The surface this binder covers is a mixed one. Part of it is the face of a β-sheet, where aromatic side chains sit among charged and polar ones. The rest is a set of neighbouring loops, some greasy and some acidic. The target is NlpE, a copper resistance protein from Psychroflexus, and the binder is a 94-residue minibinder built mostly from helices. Structures and outcomes alike are computed here, not measured, and the predicted effects on binding may be wrong.

Target sequence: MKNILMFILVATLLSSCTKTKKQEQKEEKQEKQEEVIDNHTSQISLDWAGTYQGVIPCADCPGIEMTVKLSEDQSIEIKSVYQDKDTEFIEDSEFEWLDDGLRIYSEVDKQKYYFKIEENQIVFLDQEGNKIDSDLNYTLKKQTNEN

Starting binder sequence: QNYPDKEFELGGKKYTTDDFIEFVLEEFAKLGDEEKIKEFIKKNAKDFADLMFELEEIIKDSGYLEGKIKDEKEKKELRKKLRRKINDYLISNQ

The predicted pose of the binder on its target:
Amino acid sequence: MKNILMFILVATLLSSCTKTKKQEQKEEKQEKQEEVIDNHTSQISLDWAGTYQGVIPCADCPGIEMTVKLSEDQSIEIKSVYQDKDTEFIEDSEFEWLDDGLRIYSEVDKQKYYFKIEENQIVFLDQEGNKIDSDLNYTLKKQTNEN
Amino acid sequence: QNYPDKEFELGGKKYTTDDFIEFVLEEFAKLGDEEKIKEFIKKNAKDFADLMFELEEIIKDSGYLEGKIKDEKEKKELRKKLRRKINDYLISNQ
């Protein structure tokens, strides 16, 4: 309800740019906070279903080629290829949203996977669901249907 | 892109990932039962104890210690799972 503030602004135009800037900043911050807080989680707001691909770091090989398919029924397919190690996994399972609506969790054969769901990408997370503190790439990009 | 090489030190010896996998398979088979394996881990693994407990669980579930791994293809599949777990651990501890 901004009517009182508009009323005051009209009556005190001599108050200068500082009050105007403060009012604009409050409105912009409030809109951004409300957008983040209310119902703009990845689960609700993003077109998250699709296929994501990237190469993440490998401790004993050049890289892990990872392809992740998220389906609307909350099924997940994860393909992992360890470069130069003759090691590949193709796993089908289901995922759950964590309480924050930003991250997903899946487990198959006691193997745990956490991803953070973002606009047109997902981020591979550690075995506790936390961001990996590294300068290396853990992001998988959403693929188009064009081959 | 690789992390800096991490070595697994047990009993004053250092292992690459491939050597560590083979050591774990050989040593756990030699020990034979879960209680002895867990005692070995507690005494020797130091910073890698949590990793070695997770590897023991994978090895136990595979039936390797009961002789249920029938051929080299199945043993290769077990080694793949161990490599993945080691990588996951090292990612979390970089």

The binder's last helix does most of the work. Its Arg84 reaches the target's Phe89, Glu91 and Gln111, its Asn87 meets Ala59 and Asp60, and its Ile91 sits against Phe124, Ile132 and Tyr138. The binder's N-terminal loop adds Tyr3, which lies over the target's Pro57, Cys58, Ala59 and Leu136. Each mutant below is compared with the reference, meaning the best design so far, which at first is the starting binder.

Problem: Three mutations go in together: glutamate 57 to lysine on helix 3, and lysine 80 to methionine and arginine 83 to glutamine on helix 4. Would they tighten or loosen the grip on the target?

Solution: Loosen it, by prediction, so the reference stays. Glu57 forms a salt bridge with the target's Lys110, and Lys57 has no steady partner, probably because like charges repel. Arg83 pairs with the target's Asp60 and lies on Lys85 and Thr87, while Gln83 keeps only Lys85. Met80 still covers Thr87 and Phe89, as Lys80 does. The three changes can't be judged separately.

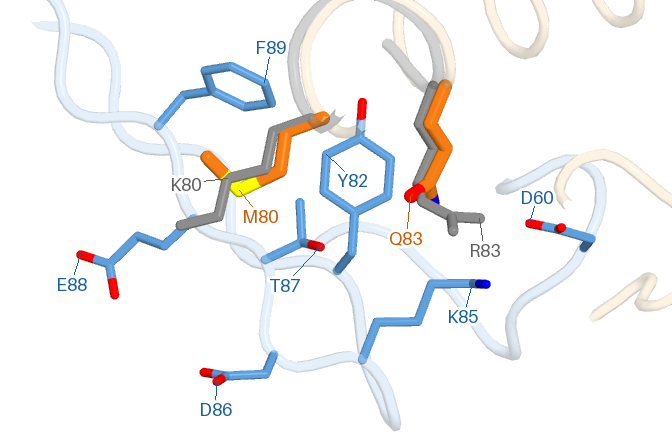
Arginine 83 to glutamine and lysine 80 to methionine, with the old side chains in gray, the new ones in orange and target residues including Asp60, Lys85, Thr87 and Phe89 in blue. Here and below, any dashes link polar atoms that lie close in one sampled model; the text follows the consensus of the predictions, so the two can differ.

Problem: Now a single mutation on helix 4, asparagine 87 to aspartate. After it, does binding to the target go down?

Solution: Yes, it is predicted to go down, and by a lot. The reference is kept. Asn87 hydrogen-bonds to the backbone of the target's Ala59 and to the side chain of Asp60, and it also lies against Ala59 and Tyr82. For the mutant, the model finds no placement it trusts, so there are no new contacts to read. A likely reason is charge: Asp87 would put a second negative group beside Asp60.

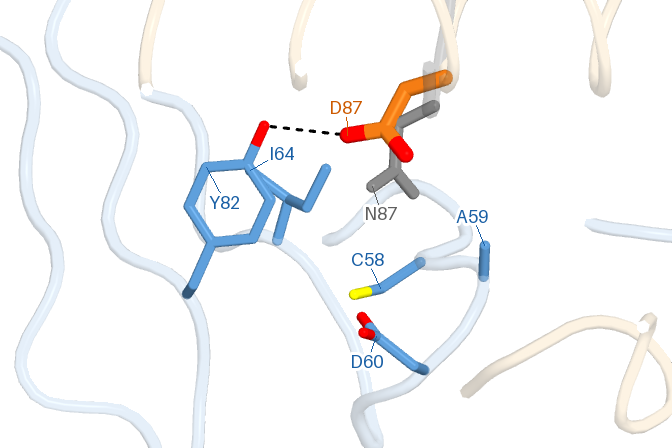
Asparagine 87 to aspartate, near the target's Cys58, Ala59, Asp60, Ile64 and Tyr82.

Problem: Near the end of helix 4, isoleucine 91 becomes asparagine. How does this variant stack up against the reference on binding?

Solution: Far behind it, according to the prediction, and the reference doesn't change. Ile91 rests on the target's Phe124, Ile132 and Tyr138, a largely greasy spot. With Asn91 the complex has no dependable modelled pose. The probable reason is polarity, since an amide gains little from being pressed against such neighbours.

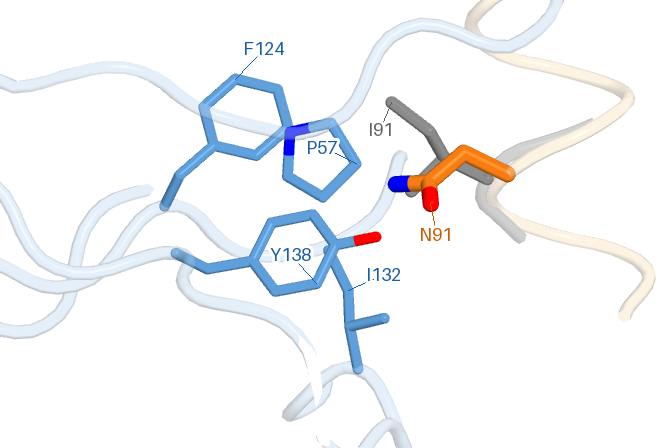
Isoleucine 91 to asparagine, laid onto the earlier design's pose, near the target's Pro57, Phe124, Ile132 and Tyr138.

Problem: The same position again, this time isoleucine 91 to alanine. How is binding affected?

Solution: Negatively, by prediction, though the loss is not as severe as with asparagine. The reference holds. Ala91 only grazes Ile132 and Tyr138 and no longer reaches Phe124. It is still nonpolar but much smaller, so lost size is the likely cause. Elsewhere, Glu57 loses its salt bridge with the target's Lys110 and Arg84 loses Tyr82, while Asn87 picks up Cys58.

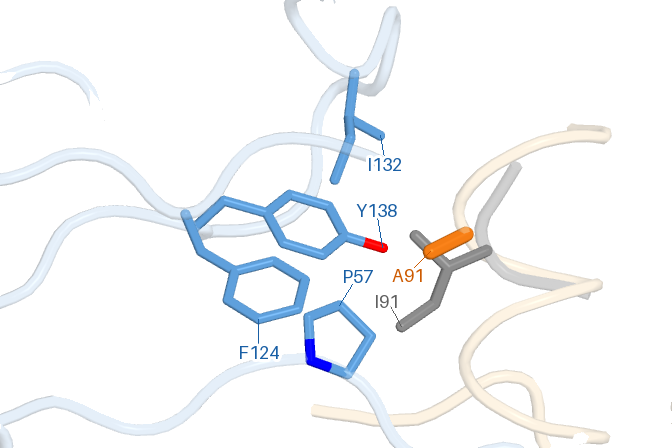
Isoleucine 91 to alanine, near the target's Pro57, Phe124, Ile132 and Tyr138.

Problem: Glutamate 57 becomes aspartate, arginine 84 becomes glutamate and asparagine 87 becomes leucine. Is binding to the target enhanced by this triple mutant?

Solution: No, it is predicted to be greatly diminished, and the reference stays in place. Arg84 has a salt bridge with the target's Glu91, hydrogen bonds to Gln111 and Tyr113, and packing on Tyr82, Phe89 and Gln111. Glu84 would face Glu91 with the same charge, which probably hurts. Leu87 can't replace the hydrogen bonds of Asn87. No reliable pose emerges, so the blame can't be divided among the three mutations.

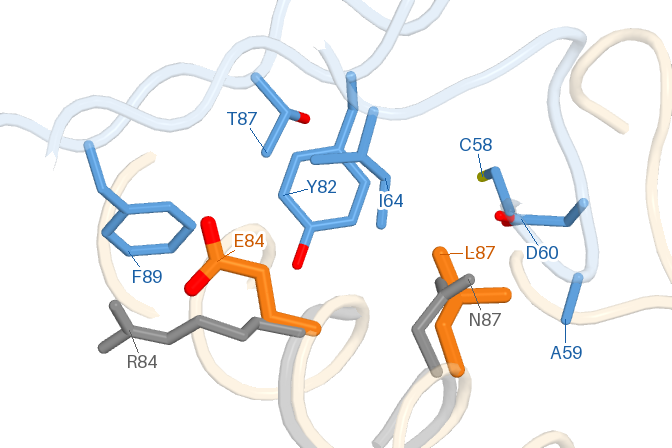
Arginine 84 to glutamate and asparagine 87 to leucine, laid onto the earlier design's pose, near target residues including Ala59, Asp60, Tyr82 and Phe89.

Problem: Arginine 83 becomes histidine, with nothing else altered. Would this mutant bind the target less well than the reference?

Solution: Yes, less well, the prediction says, so the reference is unchanged. His83 is not idle: it hydrogen-bonds to the target's Asp60 and touches Asp60, Tyr82 and Lys85. But the salt bridge of Arg83 with Asp60 is gone, and so is its packing on Thr87. The shorter side chain, with a weaker hold on positive charge, is a plausible reason. Tyr3 also loses Cys58 and Ala59.

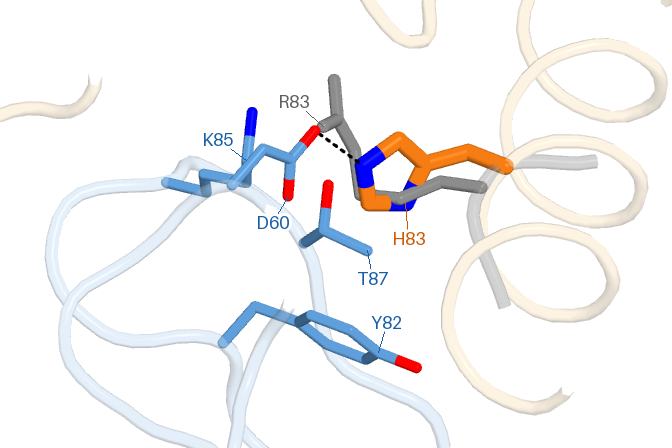
Arginine 83 to histidine, near the target's Asp60, Tyr82, Lys85 and Thr87.

Problem: Three mutations on helix 4: arginine 83 to glutamine, isoleucine 91 to methionine and serine 92 to aspartate. Do they tighten the grip on the target or loosen it?

Solution: They loosen it badly, by prediction, and the reference remains. The model has no trustworthy pose for this mutant. Gln83 gives up the charge that pairs with the target's Asp60, and Met91 replaces the Ile91 that fills the greasy spot. Ser92 only skims Asp126 and Gln127, and Asp92 would bring a negative charge close to Asp126, which may repel it. Which mutation matters most is unknown.

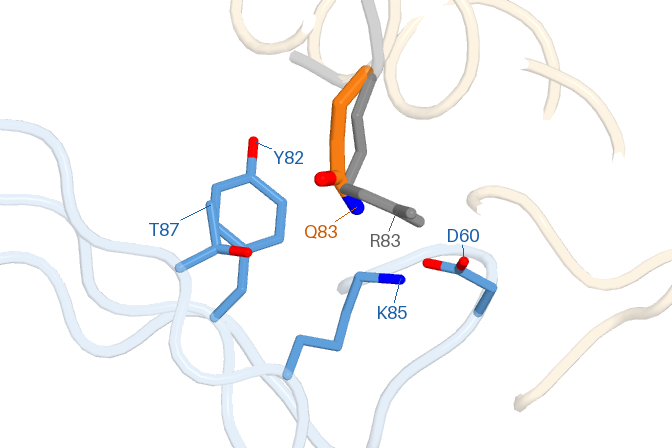
Arginine 83 to glutamine, near the target's Asp60, Tyr82, Lys85 and Thr87.

Problem: On helix 1, threonine 17 becomes valine. Is the binding going down after this one?

Solution: No, it is predicted to go up, and this mutant becomes the new reference. The contacts don't say why. Thr17 lies against the target's Asp60, and so does Val17, with no other change at the interface. The two side chains are close in size, and valine simply lacks the hydroxyl.

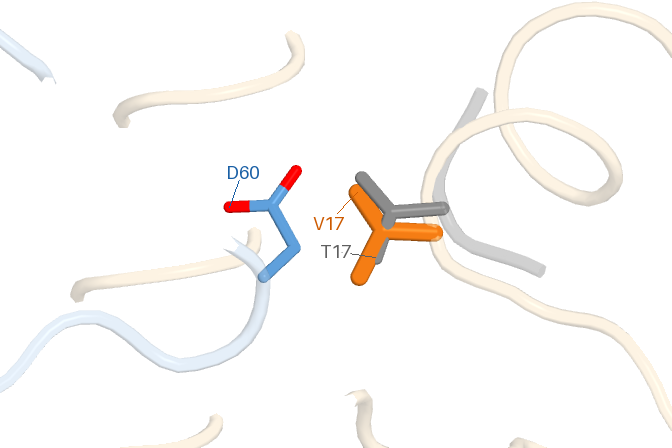
Threonine 17 to valine, beside the target's Asp60.

Problem: Tyrosine 3 to aspartate in the N-terminal loop, aspartate 18 to proline on helix 1 and aspartate 61 to glutamine on helix 3. How does this variant compare with the reference?

Solution: Behind it, in the computed ranking, so Val17 alone is carried forward. Tyr3 covers the target's Pro57, Cys58, Ala59 and Leu136, while Asp3 merely brushes Asp60 and Cys61. A small charged group is probably a poor substitute for a broad aromatic ring here. Asp18 and Asp61 also give up salt bridges, with Lys85 and Lys110, though Gln61 still rests on Lys110. The shares of the three can't be told apart.

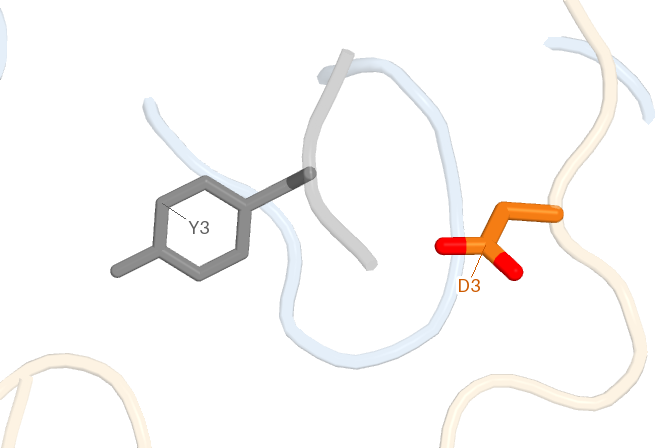
Tyrosine 3 to aspartate, with the old binder laid onto the new pose and no target residue close enough to be drawn.

Problem: Tyrosine 3 to leucine, lysine 80 to asparagine and asparagine 87 to tryptophan, all at once. How is binding affected?

Solution: Very negatively, by prediction, and the reference stands. Again there is no pose to rely on. Trp87 is the largest change: it is far bulkier than Asn87 and can't repeat its paired hydrogen bonds to Ala59 and Asp60, so crowding is a fair guess. Leu3 and Asn80 may contribute too, and nothing here separates them.

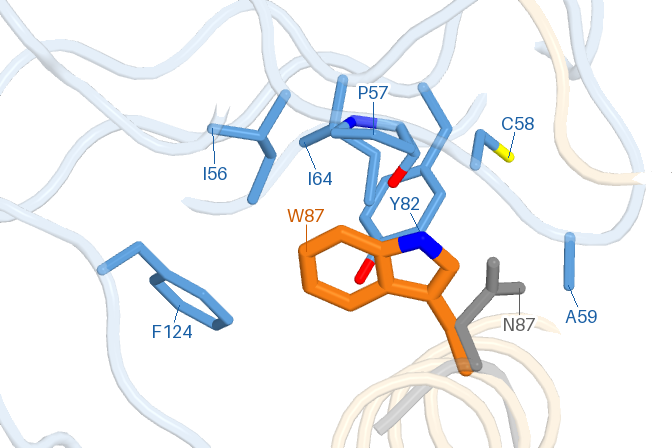
Asparagine 87 to tryptophan, laid onto the earlier design's pose, near target residues including Cys58, Ala59, Tyr82 and Phe124.

Problem: Lysine 6, in the N-terminal loop, becomes leucine. Is binding enhanced by this variant?

Solution: No, it is essentially unaltered in the prediction, and the reference is not replaced. Lys6 meets the target through its backbone, which hydrogen-bonds to the backbone of Ala59. Leu6 touches Ala59 only lightly. The lysine side chain has no contact of its own to lose, which probably explains the small effect.

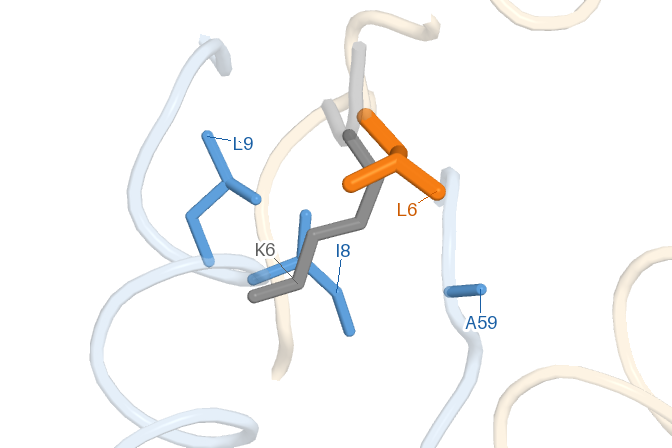
Lysine 6 to leucine, with the old binder laid onto the new pose, near the target's Ile8, Leu9 and Ala59.

Problem: Arginine 84, in the middle of the helix 4 interface, becomes tryptophan. Would this mutant bind the target less well than the reference?

Solution: Yes, far less well, as modelled, so it is dropped. Arg84 packs on the target's Tyr82, Phe89 and Gln111 while also pairing with Glu91 and hydrogen-bonding to Tyr113. Trp84 is aromatic and could suit the first group, but it has no positive charge for Glu91. That missing charge is the likely problem, although without a dependable pose it can't be checked.

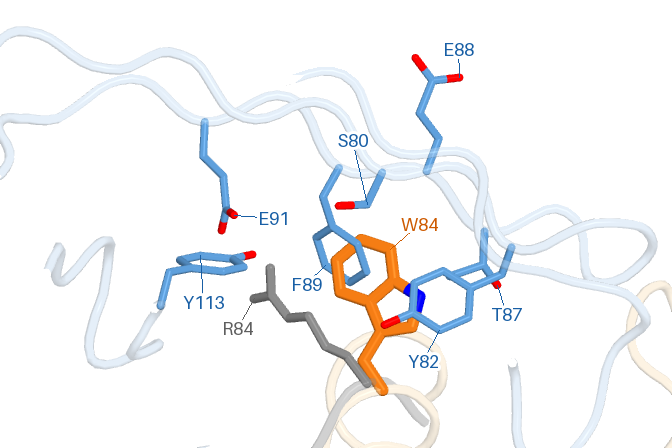
Arginine 84 to tryptophan, laid onto the earlier design's pose, near target residues including Tyr82, Phe89, Glu91 and Tyr113.

Problem: Aspartate 5 to asparagine in the N-terminal loop, aspartate 18 to asparagine on helix 1 and aspartate 88 to histidine on helix 4. Would they tighten or loosen the grip?

Solution: Tighten it, by prediction, and all three are carried into the new reference. Asn5 rests on the target's Asp60 as Asp5 does, and Asn18 gives up a salt bridge with Lys85. Both remove a negative charge close to Asp60, which may ease repulsion. His88 keeps the hydrogen bond of Asp88 to Gln111 and swaps Gln127 for packing on Gln111, Tyr113 and Phe124. The gain belongs to the set, not to any one mutation.

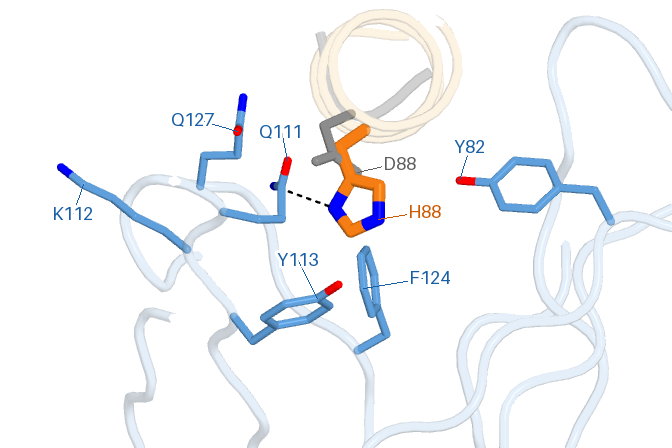
Aspartate 88 to histidine, near target residues including Gln111, Tyr113, Phe124 and Gln127.

Problem: The binder's first residue changes, glutamine 1 to arginine. Does binding to the target go down after this mutation?

Solution: No, it stays about level, by prediction, and the reference is kept. Gln1 has only light contact with the target's Val55, Pro62, Gly63 and Asn137, and Arg1 has even less, just a brush with Pro62. With so little at stake in this loop, a small effect is no surprise.

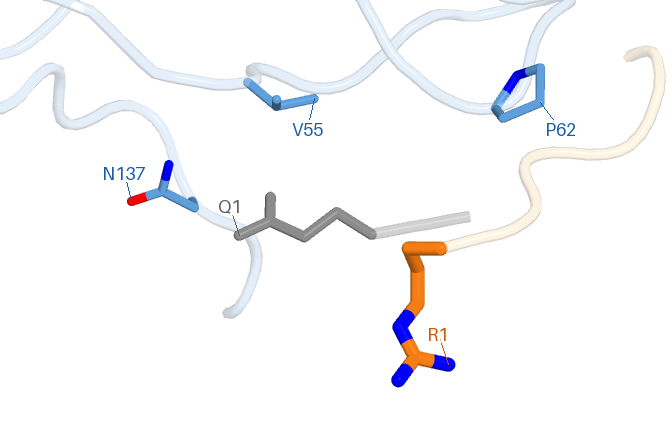
Glutamine 1 to arginine, near the target's Val55, Pro62 and Asn137.

Problem: Lysine 80 on helix 4 becomes glutamate, a full reversal of charge. How does the variant stack up against the reference?

Solution: Roughly level, the prediction says, so the reference stays as it is. Lys80 hydrogen-bonds to the backbone of the target's Asp86 and covers Thr87 and Phe89. Glu80 keeps only Thr87. In the same model, Gln1, Asn2 and Tyr3 gain contacts with Leu136, Pro62 and Ala59, and these may make up for the loss.

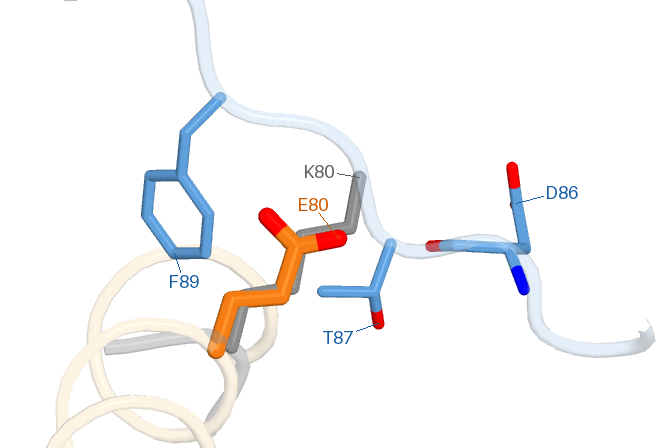
Lysine 80 to glutamate, near the target's Asp86, Thr87 and Phe89.

Problem: Asparagine 2 to lysine and asparagine 5 to proline in the N-terminal loop, plus serine 92 to lysine on helix 4. How is binding affected by the three together?

Solution: Negatively, by prediction, and none of them is kept. Lys92 gains a salt bridge with the target's Glu128, where Ser92 rests on Asp126. Even so, nearby Ile91 loses Pro57 and Cys58. Pro5 gives up Asp60 for a faint touch on Ala59, and Lys2 grazes Pro62 just as Asn2 does. One new salt bridge evidently doesn't offset the rest, but the contacts can't name a single culprit.

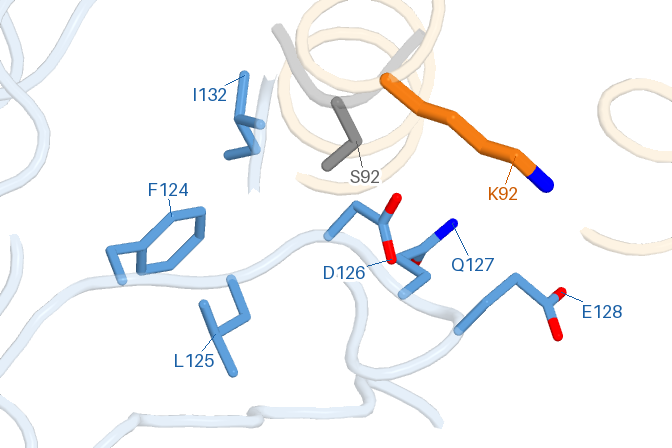
Serine 92 to lysine, near target residues including Phe124, Asp126, Gln127 and Glu128.

Problem: Three swaps to greasy residues: asparagine 2 to leucine, asparagine 5 to methionine and leucine 90 to isoleucine. Is binding enhanced?

Solution: No, it is predicted to be essentially unaltered, and the reference holds. Leu2 sits more firmly on the target's Pro62 than Asn2 does, but Met5 trades Asp60 for a glancing contact with Ala59. Ile90 stays on Ala59, as Leu90 does. The backbone hydrogen bond from Lys6 to Ala59 and the salt bridge from Glu57 to Lys110 both disappear, so gains and losses may cancel.

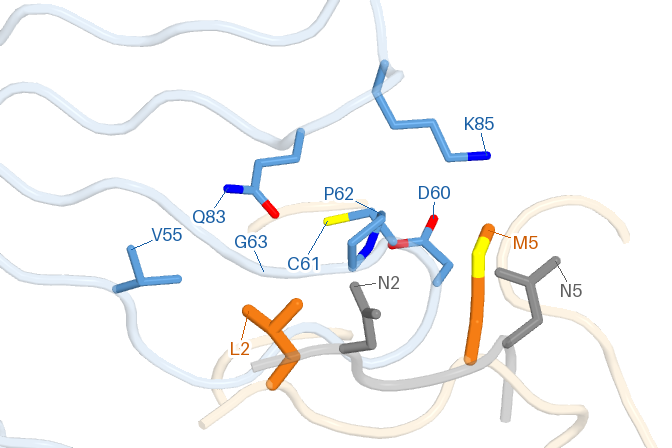
Asparagine 5 to methionine and asparagine 2 to leucine, near target residues including Val55, Asp60, Pro62 and Lys85.

Problem: Histidine 88, on helix 4, becomes isoleucine. Would this mutant bind the target less well than the reference?

Solution: No, it is predicted to bind better, and it takes over as the reference. Ile88 gives up the hydrogen bond of His88 to Gln111. It still packs on Gln111, Tyr113 and Phe124, and it adds Gln127. A nonpolar side chain probably suits the two aromatic rings. Nearby, Ile91 gains the target's Ile56, and Gln94 gains Ile132 and Ser134.

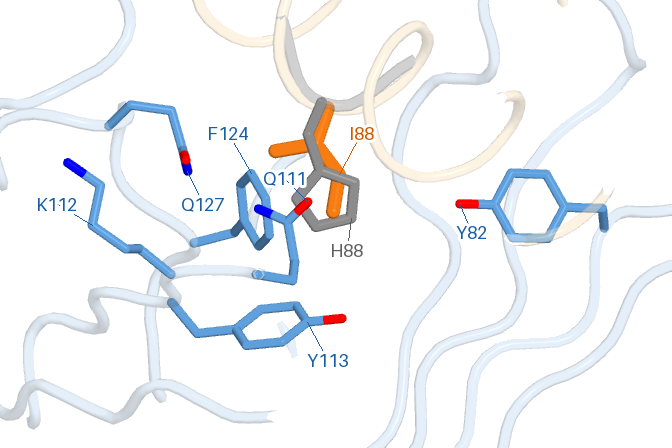
Histidine 88 to isoleucine, near target residues including Gln111, Tyr113, Phe124 and Gln127.

That last mutant is the best design overall. It differs from the starting binder by Asn5, Val17, Asn18 and Ile88, and it is predicted to bind far better, with a confidently modelled interface.

Final binder sequence: QNYPNKEFELGGKKYTVNDFIEFVLEEFAKLGDEEKIKEFIKKNAKDFADLMFELEEIIKDSGYLEGKIKDEKEKKELRKKLRRKINIYLISNQ

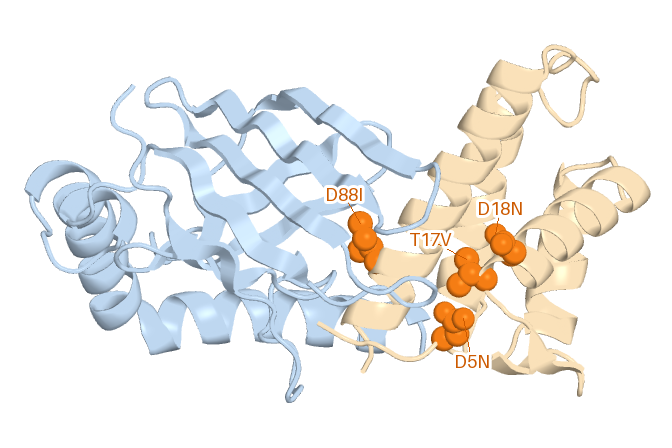
The whole final complex, with the target in pale blue, the binder in pale orange and the side chains that differ from the start as orange spheres.

What does this target want from a binder? The predictions favor a helix that offers a different kind of side chain at each contact. Position 91 needs a bulky nonpolar residue against Phe124 and Tyr138: alanine is too small and asparagine far worse, while methionine has only been seen in a failing set. Position 88, facing Tyr113 and Phe124, also favors a greasy residue, with isoleucine ahead of histidine.

Positions 83 and 84 favor arginine. At 83 it pairs with the target's Asp60, and histidine alone does worse. At 84 it pairs with Glu91 while lying on Phe89, and tryptophan alone costs a great deal. Position 87 favors asparagine, which hydrogen-bonds to Ala59 and Asp60; aspartate alone is very costly, and leucine and tryptophan appear only in sets that do badly.

On the loop side, Tyr3 looks worth keeping, although its two replacements were each tested alongside other changes. Around Asp60, the predictions warn against extra negative charge, most clearly at position 87. Valine at 17 helps for reasons the contacts don't show. Positions 1, 6 and 80 tolerate the single changes tried, so they are freer places to vary. The broad advice is to protect the arginines, the asparagine and the greasy end of the last helix first, and to explore elsewhere.